Designing a nanobody against Nocardia cobalt-precorrin 5A hydrolase

This site on cobalt-precorrin 5A hydrolase from Nocardia poses a mixed chemical problem: nonpolar side chains and exposed strand backbone lie among charged residues. A binder must cover the nonpolar surface while offering partners to the polar groups it takes out of water.

Target: MTDSRASLDRVAVGIGLRPGTTADRIVRAVEEVVGQYRIACLATLDTRAAEPEVRAAAAILGVALLGFTAEELSAVEVAHSSPRTESAVGTPSVAESAALLAGNGESVCGRTIVDGIVVAVAYADPI

Starting nanobody: EVQLVESGGGLVQPGGSLTLSCAASGSTDGIYKMAWYRQAPGKKRELVAEIGLIGRTYYMDSVKGRFTISRDNAKNSVYLQMNSLRAEDTAVYYCAAFQQLSLRHLIKHWGQGTLVTVSS

Folding the sequences together gives this model.
């Protein structure tokens, strides 16, 4: 059963990226992963969020930019851990943790890598 | 404090046009997006259109091609041009402004609403 809300649902988008990643690359990666969802905010590590290119990407997307401390990100407990691997094949990425913290805690898609940028998507609260 | 004042609502026939205006005043630094929402009696408030600071737009499907959102950053104003109006467009239209004060502090502001009635 396809949920007709998919094109109207708001999502929080978490990103993980190297310092100095350009705004255009960030926007392109986010748009590729998000598809038809409406973006509520962009979220990442607080030091990345302070970078001019990351702020510019949020401005281009027309959304708020949230920054979380490394401690906040590391405290996120994610239910998406793979049962097919050891209990922590990897800790949640910055992108995954930021998306969950910025959203309502429910993942839309986990980690996806586009052009070296890690993107994750979580549902945001409704309008 | 941010204040939003809408104007331009009224009675119009089907197929007609209206332009809604919304002016933001007060402490407007950090406003990154403005939008129009609408609420018909007995219905949930729904997003109609939104526009980011540098002009990125989004429209709900039922208004695409008929409505155009625009903004004038010098006047802190947002506009909704509504063409080819239909009875189902009848609603109270609300201006909203989205403000970010810090990486963790977001505020949503609402106007008082302006009524649009599309009727023969």
């Amino acid at each position: 059963m396809t949920d007709s809300r998919a094109s109207l649902d708001r999502v929080a988008v978490g990103i993980g990226l190297r310092p100095g990643t350009t705004a255009d690359r960030i926007v392109r990666a986010v748009e590729e992963v998000v598809g038809q969802y409406r973006i509520a905010c962009l979220a990442t590590l607080d030091t990345r969020a302070a970078e001019p290119e990351v702020r510019a990407a949020a401005a281009i997307l027309g959304v708020a930019l949230l920054g979380f401390t490394a401690e906040e990100l590391s405290a996120v407990e994610v239910a998406h851990s793979s049962p097919r691997t050891e209990s922590a094949v990897g800790t949640p990425s910055v992108a995954e943790s930021a998306a969950l913290l910025a959203g309502n805690g429910e993942s839309v898609c986990g980690r996806t890598i586009v052009d070296g940028i890690v993107v994750a998507v979580a549902y945001a609260d409704p309008i | 404090e941010v204040q939003l004042v809408e104007s331009g609502g009224g009675l119009v026939q089907p197929g007609g046009s209206l332009t809604l205006s919304c002016a933001a005043s007060g402490s407007t630094d950090g406003i990154y997006k403005m939008a129009w929402y609408r609420q018909a009696p007995g219905k949930k408030r729904e997003l109609v259109a939104e526009i980011g600071l540098i002009g990125r737009t989004y429209y709900m499907d039922s208004v695409k091609g008929r409505f155009t959102i625009s903004r004038d950053n010098a006047k802190n104003s947002v506009y909704l041009q509504m063409n080819s109006l239909r009875a189902e467009d009848t609603a109270v239209y609300y201006c909203a402004a989205f403000q970010q004060l810090s990486l963790r502090h977001l505020i949503k502001h609402w106007g008082q609403g302006t009524l649009v009635t599309v009727s023969s």

All structures and outcomes here are computed predictions, untested by experiment. Numbering runs sequentially along each chain, not by an antibody scheme; CDR1, CDR2 and CDR3 are the nanobody's binding loops.

Step 1. With I54L and L106P, predicted association is on par with the starting design, which remains the running best. In CDR2, leucine covers target Ala59 and Ile60 as isoleucine does. In CDR3, proline keeps target Ala64 but loses Leu66. The binder shifts and its Arg104 leaves target Phe68, at no evident net cost.

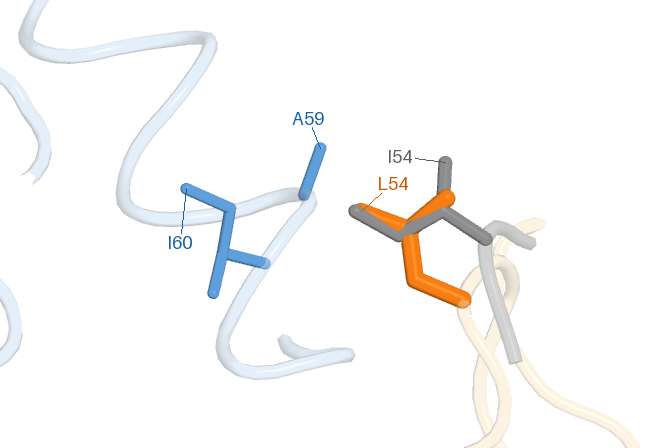
I54L beside target Ala59 and Ile60, with the old side chain gray, the new one orange and target residues blue. Here and below, any dashes link polar atoms that lie close in one sampled model; a bond that most other predictions lack is treated as absent in the text.

Step 2. Y58W and R104Y greatly weaken the modelled interface. Before the swaps, CDR2 Tyr58 rests against target Arg38, while CDR3 Arg104 lies on target Phe68 and forms a salt bridge with Glu72. The variant cannot be placed reliably. Tyrosine lacks the charge for that bridge, but either swap could be responsible.

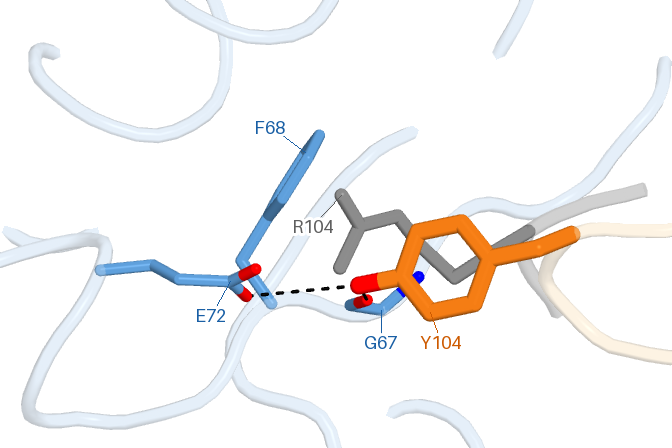
R104Y beside target Gly67, Phe68 and Glu72.

Step 3. The Y32E, R56Q variant's predicted affinity sinks far below the running best, and its docking is uncertain. CDR1 Tyr32 ordinarily covers target Val63 and Ala64; CDR2 Arg56 pairs with target Glu31 and touches Leu61. Placing a charge on nonpolar surface while removing an ion pair plausibly hurts.

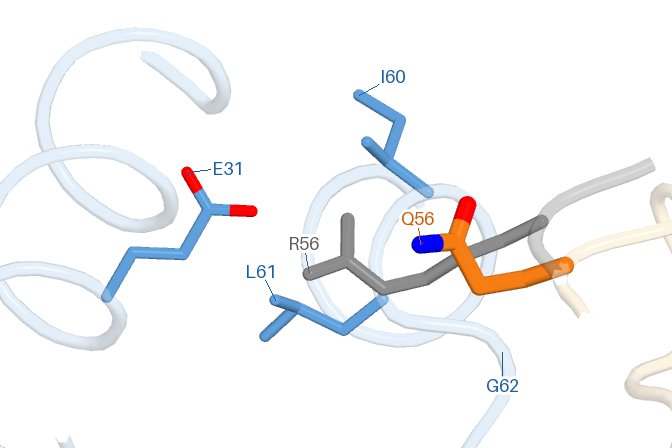
R56Q beside target Glu31, Ile60 and Leu61.

Step 4. I54F and R104N are predicted to leave binding about as potent as in the running best. Phe54 keeps target Ala59 but loses Ile60. Asn104 trades target Phe68 and Glu72 for a hydrogen bond to the Gly67 backbone, and the shifted binder's Leu103 gains target Leu66. The Glu72 bridge thus appears replaceable.

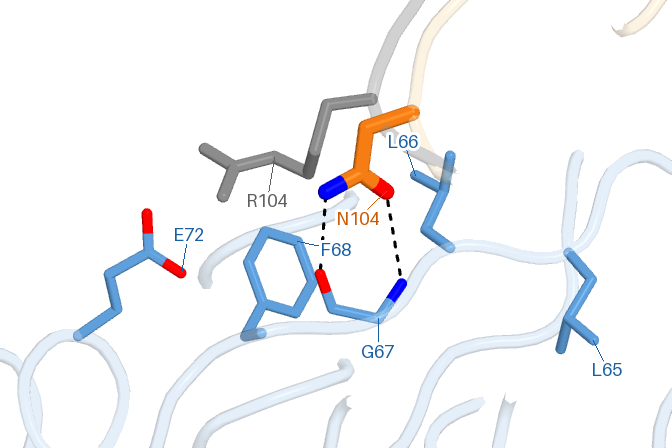
R104N beside target Gly67, Phe68 and Glu72.

Step 5. For the binder carrying L53I and K108E, computed association is favored over the running best, and both swaps carry forward. CDR2 Ile53 grazes target Ala59, whereas leucine has no lasting contact. CDR3 Lys108 sits near target Arg10, so glutamate may relieve repulsion, though it finds no steady partner. Binder Lys33 meanwhile approaches the like-charged target Arg38. Neither swap is tested alone.

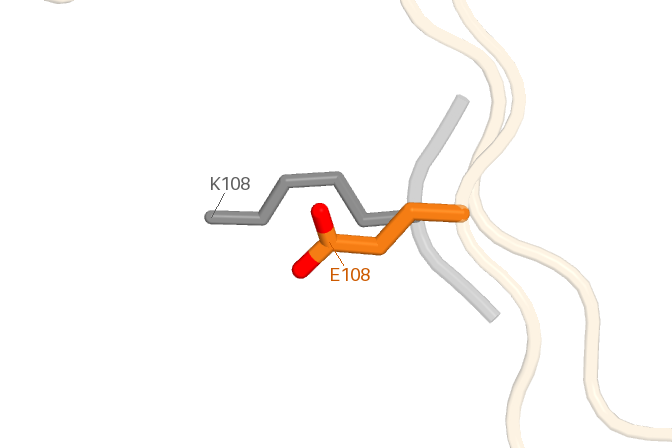
K108E, with no target residue near enough to draw.

Step 6. The model says R56V and R104Y severely weaken the interface, leaving no dependable arrangement. The binder gives up the arginines that bridge to target Glu31 and Glu72 and lean on Leu61 and Phe68. Losing both ion pairs together may be too costly.

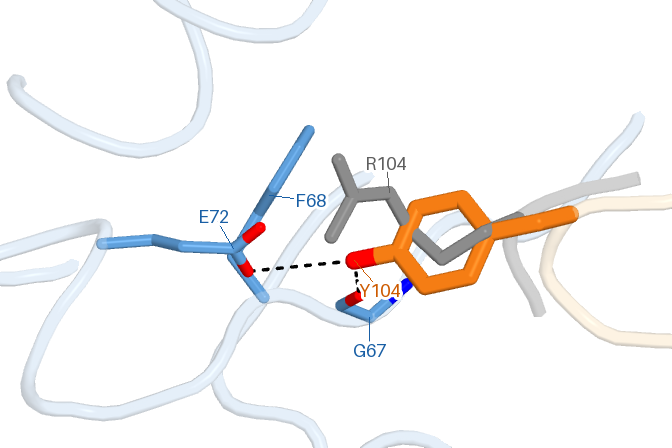
R104Y near target Gly67, Phe68 and Glu72.

Step 7. With R104W and L106M, expected affinity falls far below the running best, and the new contacts are unresolved. A bulky ring replaces the partner of target Glu72, and flexible methionine replaces the leucine on target Ala64 and Leu66. Since position 106 accepts proline in step 1, tryptophan is the likelier cause.

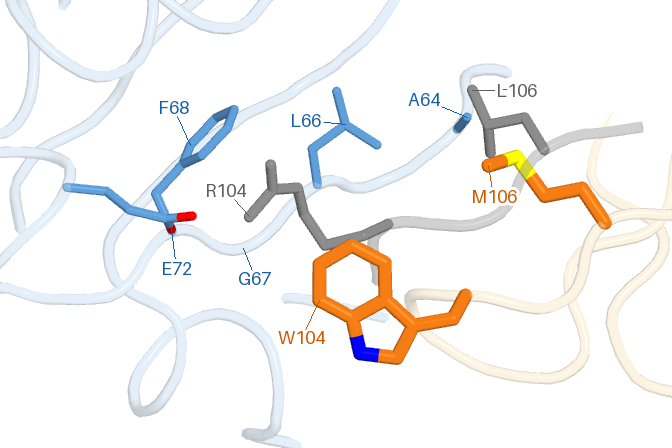
R104W and L106M beside target Ala64, Leu66, Phe68 and Glu72.

Step 8. L103F and L106V are predicted to make the binder less potent at binding than the running best. In CDR3, Phe103 retains target Ala49, Leu65 and Gly67 and adds Leu66, but the backbone hydrogen bond with Gly67 disappears. Val106 loses target Leu66 and only brushes Ala64. The binder shifts, bringing its Tyr32 onto target Gly62. The added packing apparently cannot repay these losses.

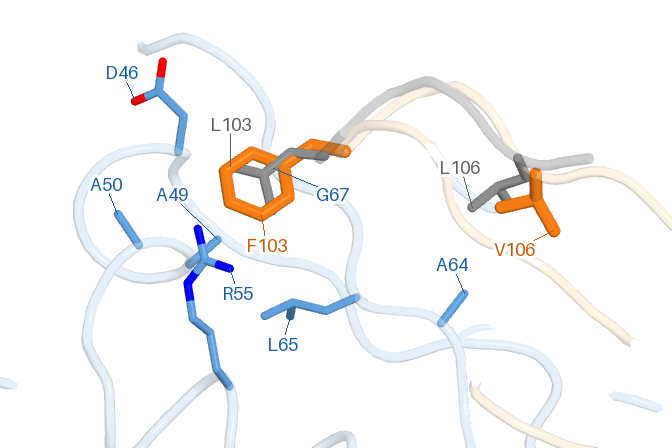
L103F and L106V beside target Ala49, Ala64, Leu65 and Gly67.

Step 9. With E50L and R104Y, modelled association is strongly disfavored relative to the running best, and no clear binding geometry emerges. Framework Glu50 normally pairs with target Arg38, as binder Arg104 does with target Glu72. Again, neutral replacements remove two salt bridges, a plausible explanation.

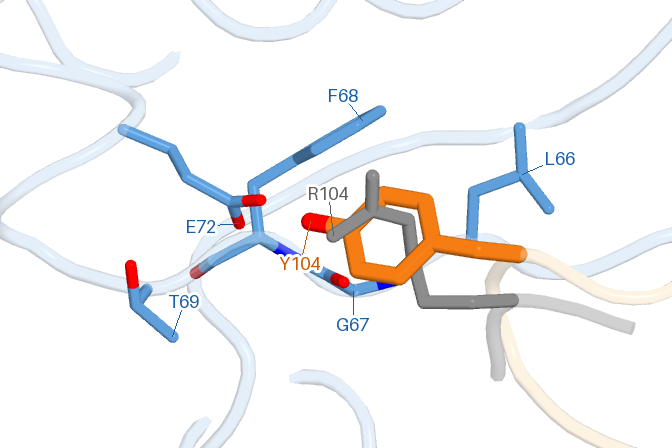
R104Y, overlaid on the earlier design's pose, near target Gly67, Phe68 and Glu72.

Step 10. Y32W and R104L sharply weaken the computed interface, leaving the binder's position in doubt. Tryptophan may be too large for tyrosine's place on target Val63 and Ala64. Leucine's side chain offers neither arginine's bridge to target Glu72 nor the hydrogen bond that asparagine makes.

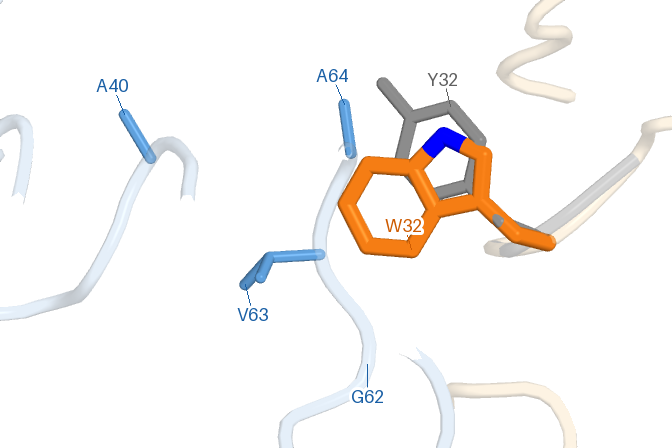
Y32W, overlaid on the earlier design's pose, near target Gly62, Val63 and Ala64.

Step 11. The Y32F, G52D variant's predicted affinity drops far below the running best, with no trustworthy placement. Phenylalanine preserves the ring that covers target Val63 and Ala64. CDR2 Gly52, however, just reaches target Gly62, and aspartate adds bulk and charge where there may be little room.

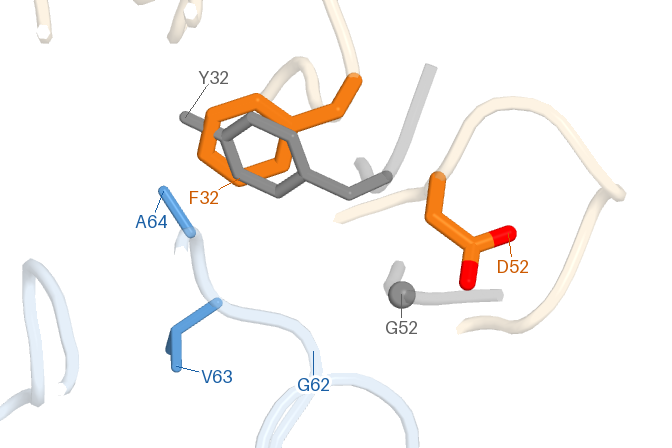
Y32F and G52D beside target Gly62, Val63 and Ala64.

Step 12. Q100F and L103H are expected to make binding far less potent than in the running best, and the complex is poorly defined. CDR3 Gln100 touches target Ala64 and Leu65 and hydrogen-bonds to the Leu65 backbone, which a phenyl ring cannot do. Histidine brings polarity to leucine's seat on target Ala49, Leu65 and Gly67. Both changes could disturb the hold on the strand.

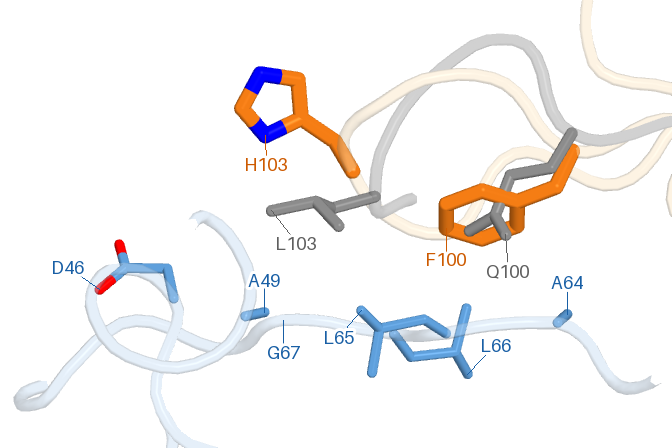
Q100F and L103H, overlaid on the earlier design's pose, near target Ala49, Ala64, Leu65 and Gly67.

Step 13. For the binder carrying Y32F and R56H, predicted association is on par with the running best, which stays. Phe32 keeps target Val63 and Ala64, suggesting that G52D is the main liability in step 11. His56 exchanges target Glu31 and Leu61 for a hydrogen bond to the Ile60 backbone. The binder moves, and its Phe98 meets target Ile127, perhaps compensating.

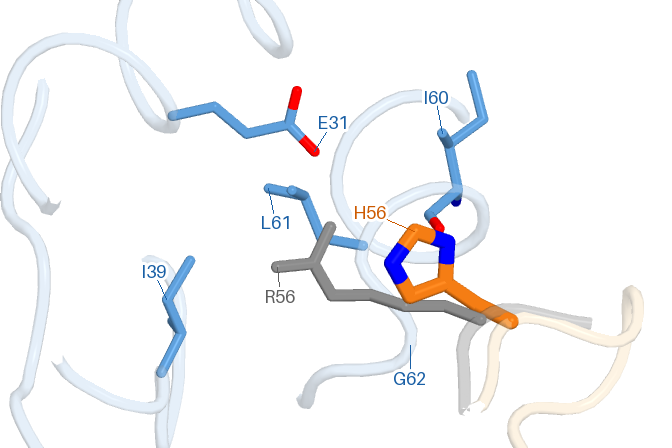
R56H beside target Glu31, Ile60 and Leu61.

Step 14. The model says I54L and H105Y greatly strengthen the interface, and both join the running best. Leu54 keeps isoleucine's contacts with target Ala59 and Ile60, while CDR3 position 105 has no steady target contact before or after. The contacts do not explain this gain. Step 1 includes I54L without benefit, which hints at Tyr105, but the accompanying proline there clouds the comparison.

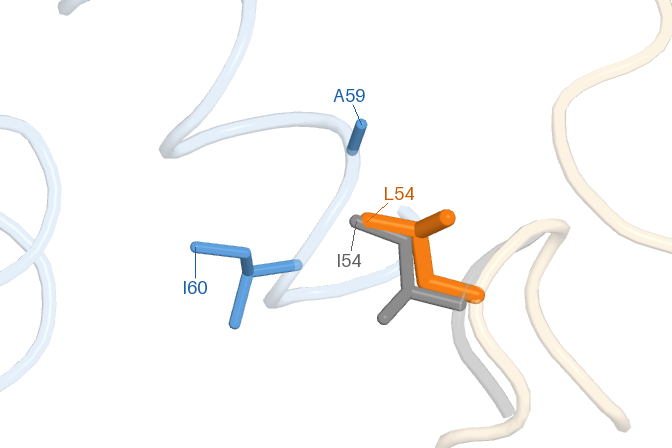
I54L beside target Ala59 and Ile60.

Step 15. With Y32V and I53Y, computed affinity sinks far below the running best, and no convincing fit is found. Valine may be too short to replace tyrosine on target Val63 and Ala64. Binder Ile53 now rests on target Ala59, where a large ring could crowd the helix.

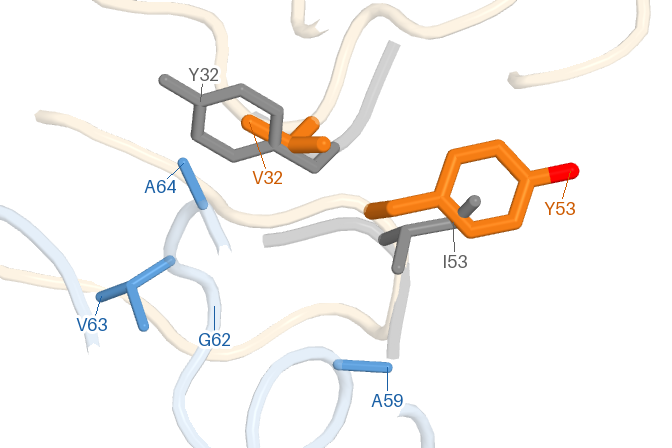
Y32V and I53Y beside target Ala59, Val63 and Ala64.

Step 16. Q100M and L103V are predicted to render binding much less potent than in the running best, with the new contacts uncertain. Methionine lacks glutamine's amide for bonding to the target Leu65 backbone. Valine remains nonpolar but may not span target Ala49, Leu65 and Gly67 as leucine does.

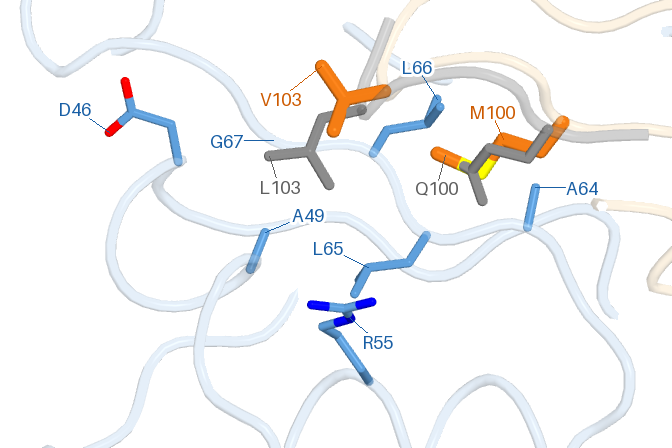
L103V and Q100M beside target Ala49, Ala64, Leu65 and Gly67.

The overall best design comes from step 14. It carries L53I, I54L, H105Y and K108E and is predicted to bind far better than the start, through a confidently modelled interface.

Final nanobody: EVQLVESGGGLVQPGGSLTLSCAASGSTDGIYKMAWYRQAPGKKRELVAEIGILGRTYYMDSVKGRFTISRDNAKNSVYLQMNSLRAEDTAVYYCAAFQQLSLRYLIEHWGQGTLVTVSS

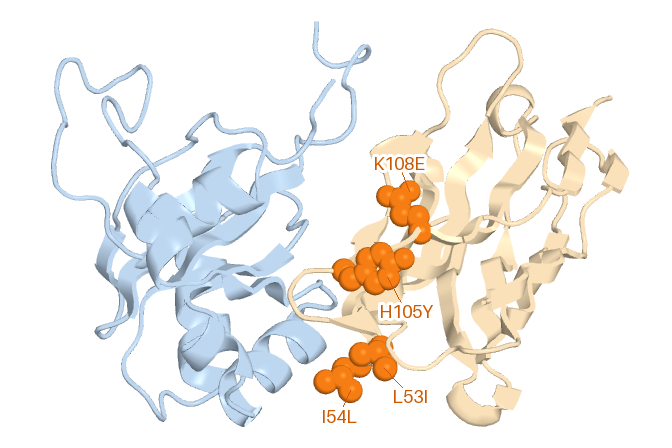
The final complex, with the target pale blue, the binder pale orange and side chains that differ from the start as orange spheres.

The predictions favor a binder that lays CDR3 along the target's Ala64 to Phe68 stretch. This means an amide at binder position 100 for backbone hydrogen bonding, leucines at 103 and 106 for packing, and arginine at 104 for target Glu72. They also favor tyrosine or phenylalanine at binder position 32, and aliphatic side chains at 53 and 54 against the target helix. Binder Leu47, Glu50 and Tyr58 surround target Arg38, while binder Arg56 pairs with target Glu31. Binder Tyr105 and Glu108 accompany the gains without steady target contacts.

Either binder arginine can give way to a polar residue that finds target backbone, as His56 and Asn104 do, though without improvement. The predictions disfavor aromatic or nonpolar residues at 104, aspartate at 52, losing the hydrogen bonds to the strand, and removing two salt bridges at once. Because the swaps come in pairs, each single-position preference remains an inference.